Side-chain replacements in a minibinder against a bacterial methyltransferase-family protein

The target was a bacterial methylated-DNA-[protein]-cysteine S-methyltransferase DNA binding domain-containing protein.

Target sequence: MSRFAYVNGLYDRIYSTVHHVPAGQVATYAQIARIVGRCTARAVGYAMAALPCDTDVPWHRVINSQGKISPRRCGEGSARQRQLLEGEDIRFDQQGRVDLSVVGWAGPE

Starting minibinder, 80 residues: NDPELTDEQFDEKLVEAQEIFARAERIADRLERAGNYAALERFTRRFRRRVVENPEYMDTPAGFEAVYALLREGEAEAEQ

Co-folded model of the target and the binder:
Amino acid sequence: MSRFAYVNGLYDRIYSTVHHVPAGQVATYAQIARIVGRCTARAVGYAMAALPCDTDVPWHRVINSQGKISPRRCGEGSARQRQLLEGEDIRFDQQGRVDLSVVGWAGPE
Amino acid sequence: NDPELTDEQFDEKLVEAQEIFARAERIADRLERAGNYAALERFTRRFRRRVVENPEYMDTPAGFEAVYALLREGEAEAEQ
Repeated sequence: MSRFAYVNGLYDRIYSTVHHVPAGQVATYAQIARIVGRCTARAVGYAMAALPCDTDVPWHRVINSQGKISPRRCGEGSARQRQLLEGEDIRFDQQGRVDLSVVGWAGPE
Repeated sequence: NDPELTDEQFDEKLVEAQEIFARAERIADRLERAGNYAALERFTRRFRRRVVENPEYMDTPAGFEAVYALLREGEAEAEQ
């Protein structure tokens, strides 16, 4: 487990929120930040960056507002994230984007 | 979202953050393997305070420079 991933209440709240994103759906960094409160999209990105490669947090379901994935610390980066999402039946267009109107998470109950 | 950053600039900052955390983990691992627990505790406390507890600090060039200085100090300690 990363020495840095679970250090304060903000990162814990971010990870707890990301855990609620169902398989086959995605959330944007901004959406997660909005749900968490007192949090920026950049802070969500930093929290994802702090995760170890073997984490159980579904970081692969967090993408940017254009419907695109970002690189990860793990060696294959974007390719690994794409593979995980495709395994959950998420389709990417020719520009590497998902359709947020189709697969976007509506948020918690 | 950050209205002052392009999507490319946002992604660049995320990649940079990933490298910063990876460097910090490598420093901590080396200090632990060397048995230098005082330096390990000091480095991890400083890094958590600067980066994790105040994520907005890495929203500025000065904040990034301070984080990079911290990493260089930790790497030097890890090499003895």

All structures and binding outcomes described here were computed, and none was measured.

1. The replacement E19K, in the binder's first helix, left predicted binding about the same. Neither glutamate nor lysine made a lasting contact with the target, which may explain why reversing the charge mattered so little. Elsewhere, binder A22 left target R73, and binder R48 lost its hydrogen bond to the backbone of target R3. The starting design remained the running best.

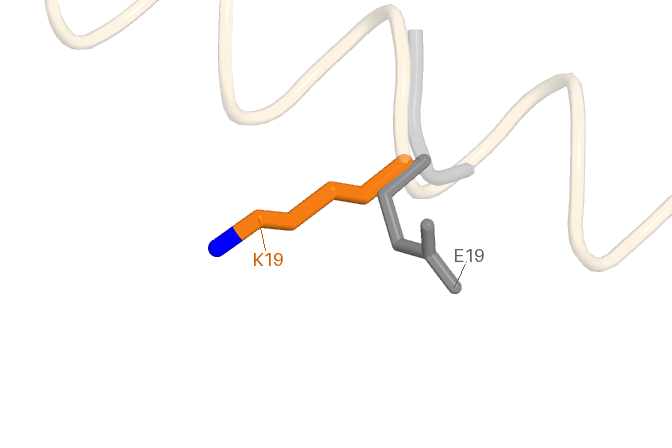
E19K, with the old side chain gray and the new one orange; target residues, blue in close-ups, are too distant to appear here. These views use one predicted model apiece and draw its polar contacts as dashes; a bond that most other predictions lack is treated as absent in the text.

2. With D2P in the opening loop and D29E in the first helix, the variant was expected to be neither a stronger nor a weaker binder, and it was set aside. Proline gave up the salt bridge to target R42, while the longer glutamate only grazed target R3, with which aspartate had formed a salt bridge. Both ion pairs appeared dispensable, perhaps because other acidic binder residues served the same arginines.

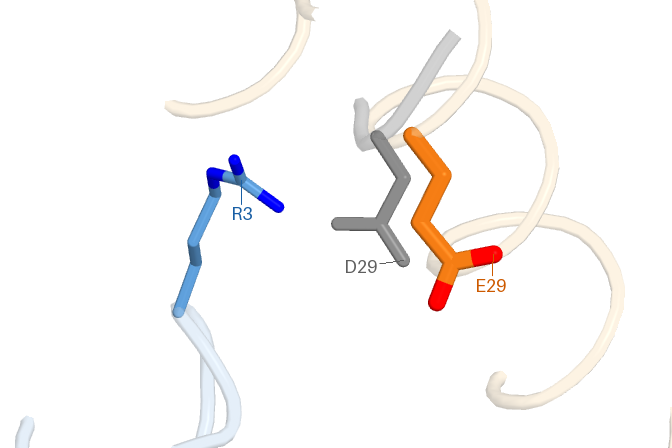
D29E beside target R3.

3. A17K, in the first helix, was expected to make a much weaker binder and was discarded. The alanine had rested against target Y46, whereas the lysine variant could not be placed reliably on the target. A long, charged side chain probably did not fit where a methyl group had met the aromatic ring.

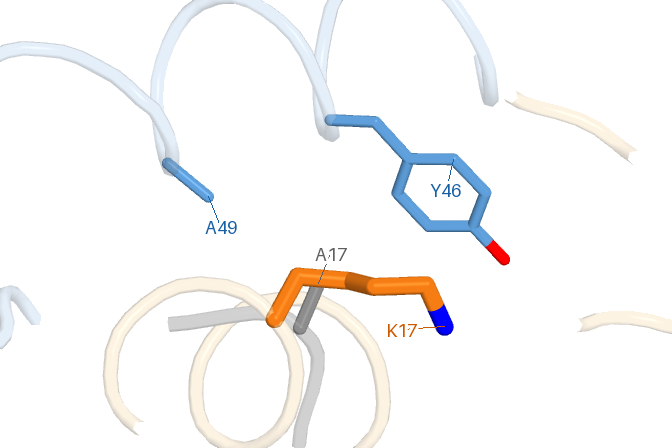
A17K with target Y46 and A49.

4. The second-helix replacement T44L gave what was expected to be a stronger binder. Threonine had touched target F4, and leucine kept that contact while also reaching target R3. A larger, wholly nonpolar side chain plausibly covered the phenyl ring and the arginine's hydrocarbon stem better. Although binder E25 lost its hydrogen bonds to target S2 and the R3 backbone, this variant became the running best.

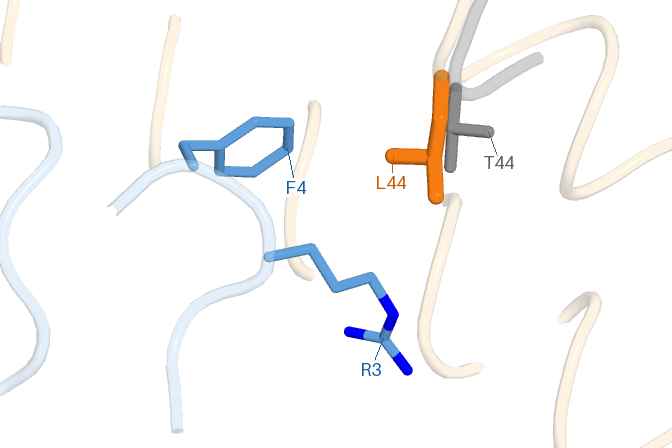
T44L with target R3 and F4.

5. E19K was next combined with Y57F, in the loop after the second helix, and the prediction was a stronger binder. Position 19 lost a glancing contact with target R73. Binder F57 settled against target Y46, where the tyrosine had had no regular partner, and binder K13 and L14 also gained contact with that ring. Better enclosure of Y46 was a plausible cause, especially as E19K had been neutral earlier, but Y57F was not tested alone. Both replacements joined T44L in the running best.

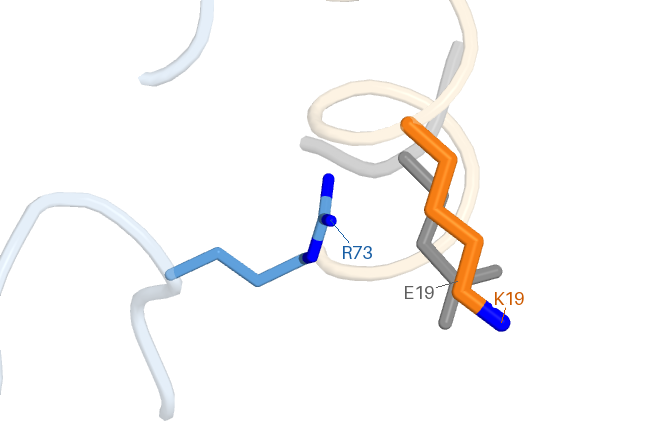
E19K near target R73.

6. A variant carrying Q9E in the first helix and R50F in the second was expected to be a far weaker binder than the running best, and was dropped. Neither position engaged the target before or after. The changes lay elsewhere: binder F21 separated from target Y11 and Y46, and binder V52 from target Y11, although binder E25 gained contacts. This comparison alone could not divide the blame.

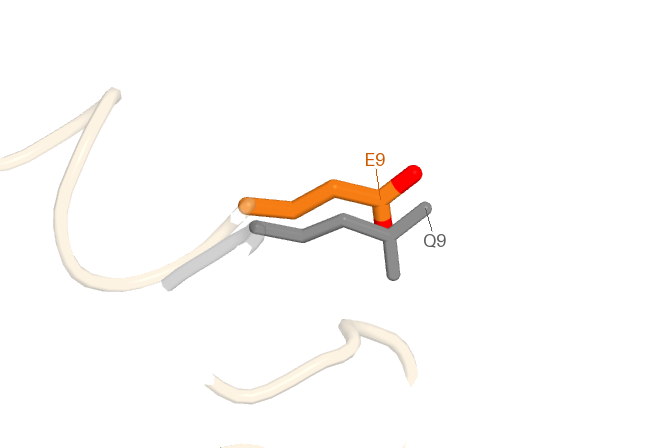
Q9E, with no target residue near enough to be drawn.

7. R50F alone was also expected to yield a far weaker binder, so it sufficed for a large loss without Q9E. Position 50 again made no lasting target contact, yet binder F21 again left target Y11 and Y46, and binder K13 left Y46. Exchanging a charged side chain for an aromatic one may have disturbed the arrangement of the binder's helices, though direct contacts offered no explanation. R50 was retained.

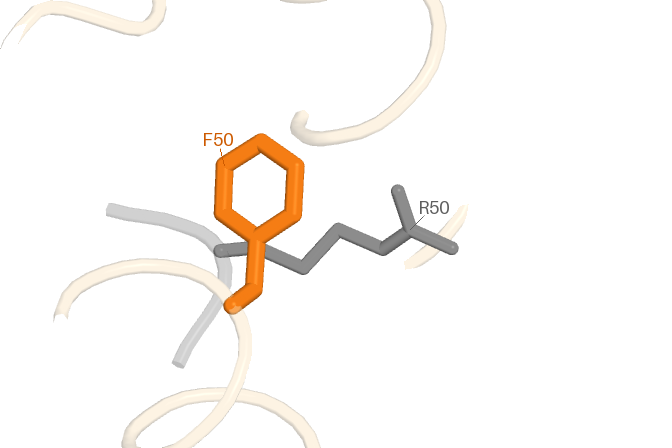
R50F, with the old binder laid onto the new pose and no target residue within drawing distance.

8. F64T and V67I were made together in the third helix, and a much weaker binder was expected. Neither site held on to the target in either form, but binder K13 and L14 lost target Y46, and binder F21 lost target Y11. Altered packing within the binder might have spread to its binding face. The two effects could not be separated, and neither replacement was kept.

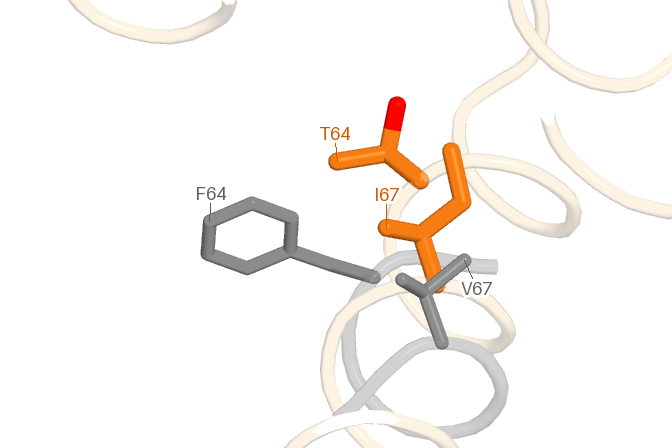
F64T and V67I, with no target residue close enough to show.

9. With F21R in the first helix, the design was expected to be a far weaker binder. The phenylalanine had occupied a largely nonpolar patch formed by target F4, Y11, Y46, A49 and A50, and with arginine no dependable bound arrangement emerged. Burying a charge among those rings and methyl groups was probably costly. F21 stayed.

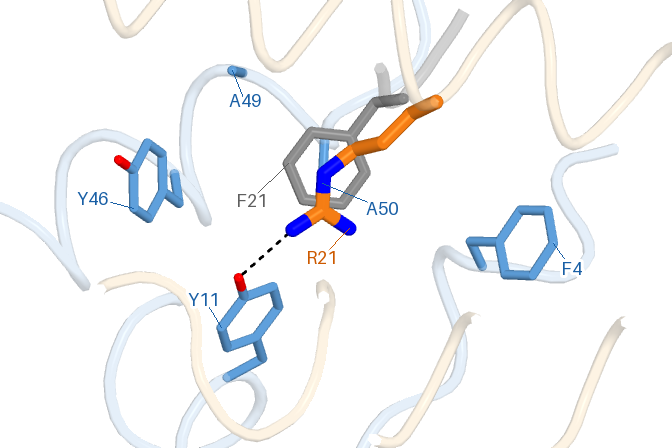
F21R among target F4, Y11, Y46, A49 and A50.

10. The loop replacements D2P and F57A were together expected to produce a weaker binder and were not adopted. Proline removed the salt bridge to target R42, and alanine no longer reached target Y46. Since D2P had been tolerated in variant 2, loss of the aromatic contact seemed the likelier cause, although F57A was not isolated.

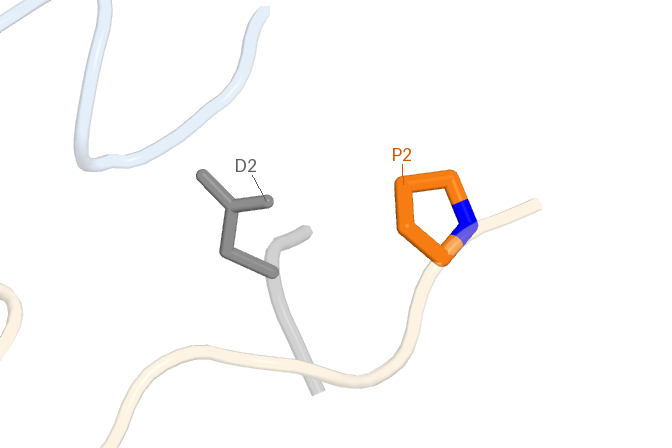
D2P, with the old binder superimposed on the new pose and no target residue near enough to appear.

11. For V52F, in the second helix, the expectation was a much weaker binder. Valine had lain against target F4 and Y11. Phenylalanine kept these, reached target Y6 and A50, and made a backbone hydrogen bond to target N8. However, binder F21 lost target F4 and Y11, suggesting that the new ring won its contacts by displacing a more valuable neighbour. The running best kept valine.

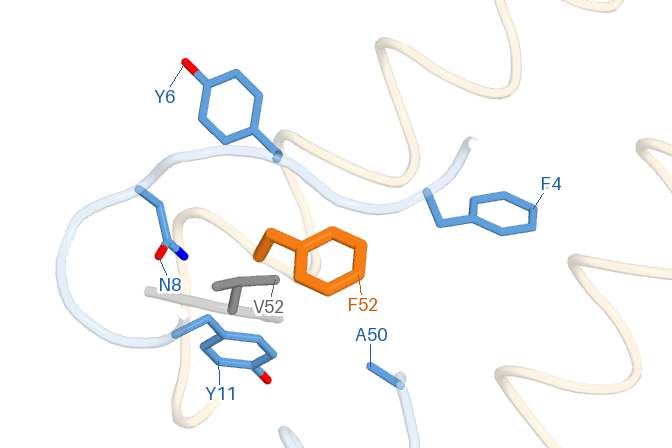
V52F with target F4, Y6, N8, Y11 and A50.

12. Pairing L5I in the opening loop with R48K in the second helix was expected to give a weaker binder. Isoleucine lost the leucine's contact with target R42. Lysine leaned on target V7, whereas arginine had touched target F4 and hydrogen-bonded to the backbone of target R3. Both replacements preserved chemical class, so shape or hydrogen-bonding geometry probably mattered at one site or both. Neither was carried forward.

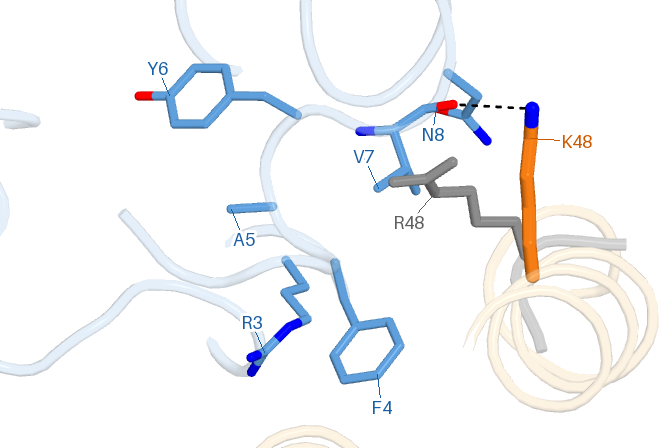
R48K alongside the target segment from R3 to N8.

13. The first-helix variant F10L was expected to be about as strong a binder as the running best, which stood. Leucine met target Y29, A41 and R42 just as phenylalanine had, suggesting that this site needed nonpolar bulk more than aromaticity. Elsewhere, gains and losses were mixed: binder V51, for example, reached target Y46 as binder K13 and F57 left it.

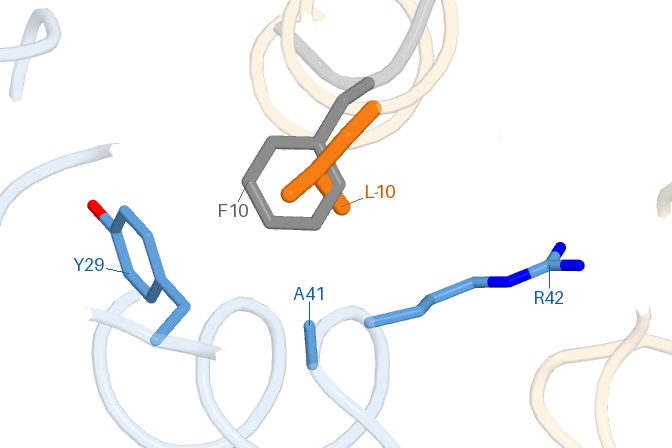
F10L with target Y29, A41 and R42.

14. L14Q, one turn farther along, made little difference to predicted binding and was not kept. Leucine had contacted target Y29, G45 and Y46. Glutamine lost Y29 but held the others and formed a hydrogen bond to the Y46 backbone, which may have compensated for the reduced nonpolar contact.

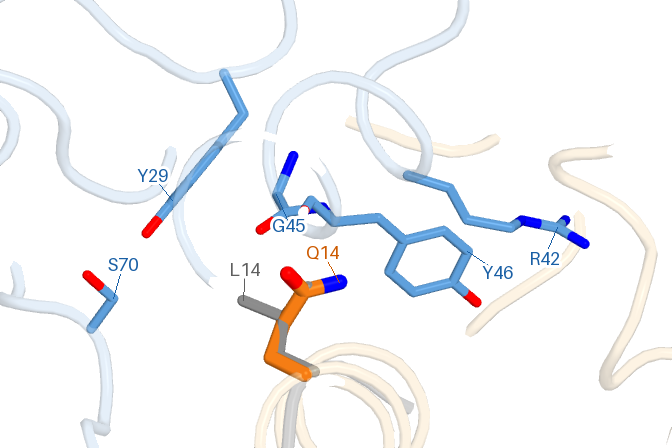
L14Q with target Y29, R42, G45, Y46 and S70.

15. F21A and R48E together were expected to make a far weaker binder, and the variant was rejected. No trustworthy model of its complex was obtained. Alanine removed the ring that had filled the patch between target F4 and Y46, while glutamate reversed the charge of a residue that had hydrogen-bonded to the target R3 backbone. Either change could have been responsible.

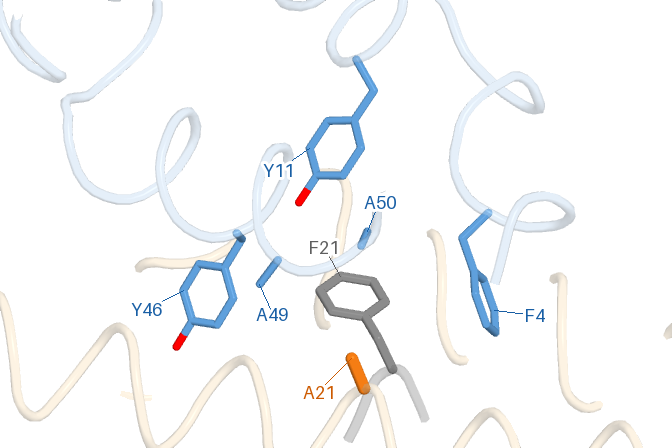
F21A with target F4, Y11, Y46, A49 and A50.

16. After K13R in the first helix, the design was expected to be a stronger binder. Like lysine, arginine lay against target Y46 and close to the positive charge of target R42. Binder D2 gained a hydrogen bond to the R42 backbone, while binder L44 lost target R3. The flat guanidinium group may have suited the tyrosine ring better, but the unchanged partners at position 13 left the cause uncertain. K13R entered the running best.

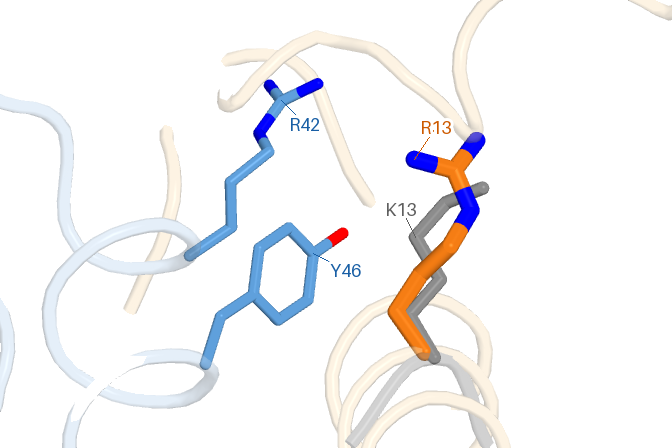
K13R beside target R42 and Y46.

17. L14Q returned together with A24K, also in the first helix, and the variant was expected to be a much weaker binder. Glutamine now touched only target G45, and lysine lost the alanine's contact with target F4. Binder F21 also left F4, and binder R13 left target Y46. The earlier tolerance of L14Q pointed toward a poor fit for lysine, although that test had preceded K13R. Both replacements were discarded.

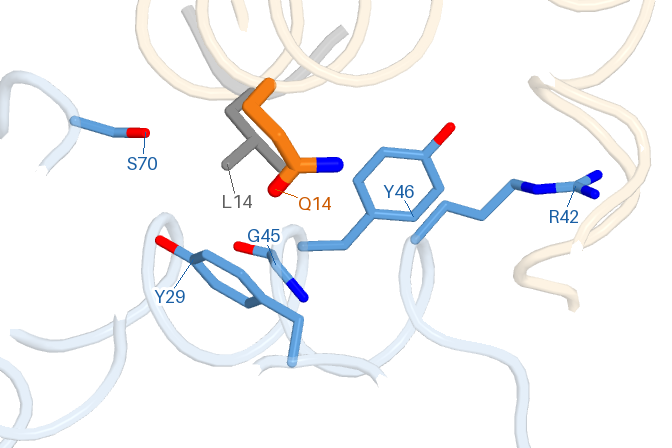
L14Q shown against target Y29, R42, G45, Y46 and S70.

18. F21Y added a hydroxyl group to the ring, and the result was expected to be a far weaker binder. Tyrosine retained target F4, A49 and A50, but lost Y46 and exchanged packing against Y11 for a hydrogen bond. Binder E53 also lost its hold on target Y6. The new bond apparently did not repay the cost of fitting a polar group into this patch, and phenylalanine was retained.

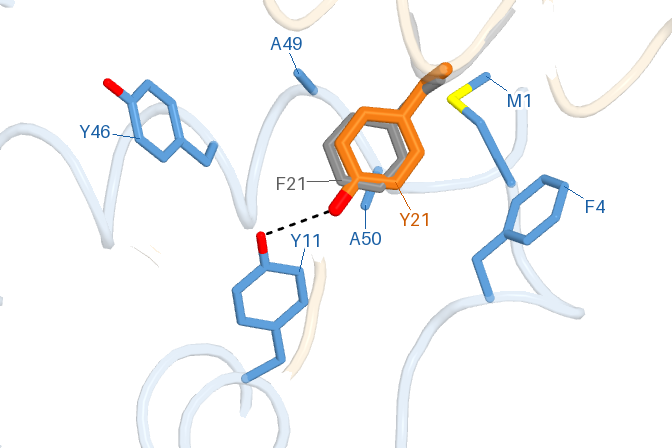
F21Y among target M1, F4, Y11, Y46, A49 and A50.

19. With V15A in the first helix, expected binding was essentially unchanged, and the running best stood. Alanine fell short of target P71, which valine had touched. Binder L14 also lost target Y46, while binder N1 gained a hydrogen bond to target S65. The valine's contact therefore seemed to contribute little.

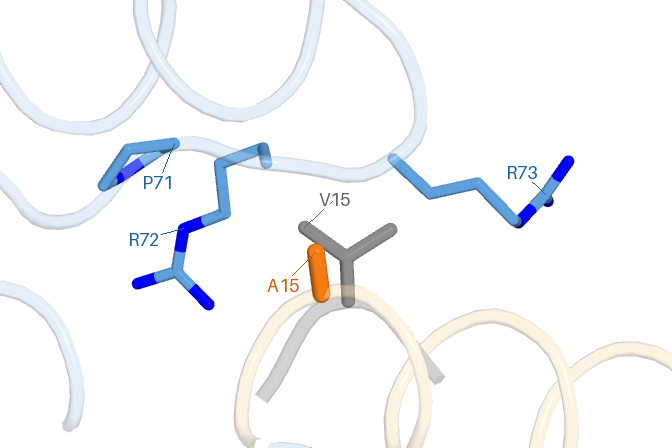
V15A near target P71, R72 and R73.

The best design overall was variant 16, which carried K13R, E19K, T44L and Y57F. It was expected to be a much stronger binder than the starting design, and its interface was modelled with confidence.

Final sequence: NDPELTDEQFDERLVEAQKIFARAERIADRLERAGNYAALERFLRRFRRRVVENPEFMDTPAGFEAVYALLREGEAEAEQ

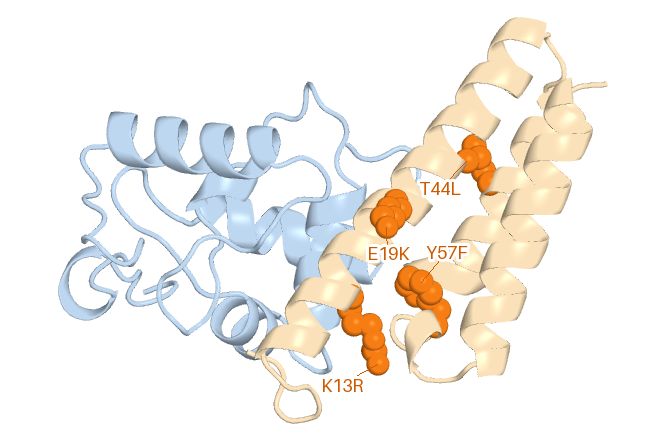
The whole final complex, with the target pale blue, the binder pale orange and the side chains that differ from the start as orange spheres.

The predictions favored close, mostly nonpolar packing around target F4, Y11 and Y46. Phenylalanine at binder position 21 was central, and neither arginine nor tyrosine could stand in for it. Around target F4, the favored binder residues were leucine at 44, a compact valine at 52 and, on the evidence of paired replacements, alanine at 24 and arginine at 48. Around target Y46, they were alanine at 17, arginine at 13 and probably phenylalanine at 57.

Other binder sites were more forgiving: position 10 accepted leucine, 15 accepted alanine, and 14 accepted glutamine as a lone replacement. Acidic residues flanked the nonpolar centre, with binder E25, D29 and E32 facing target R3, and binder D2, E4 and D59 facing target R42, although not every salt bridge appeared necessary.

The predictions disfavored long, charged side chains at binder positions 17 and 21, and probably 24, as well as an aromatic ring at 52, even when it added contacts. They also favored preserving binder R50 and the F64 and V67 pair, where replacements sharply weakened predicted binding despite making no lasting contact with the target.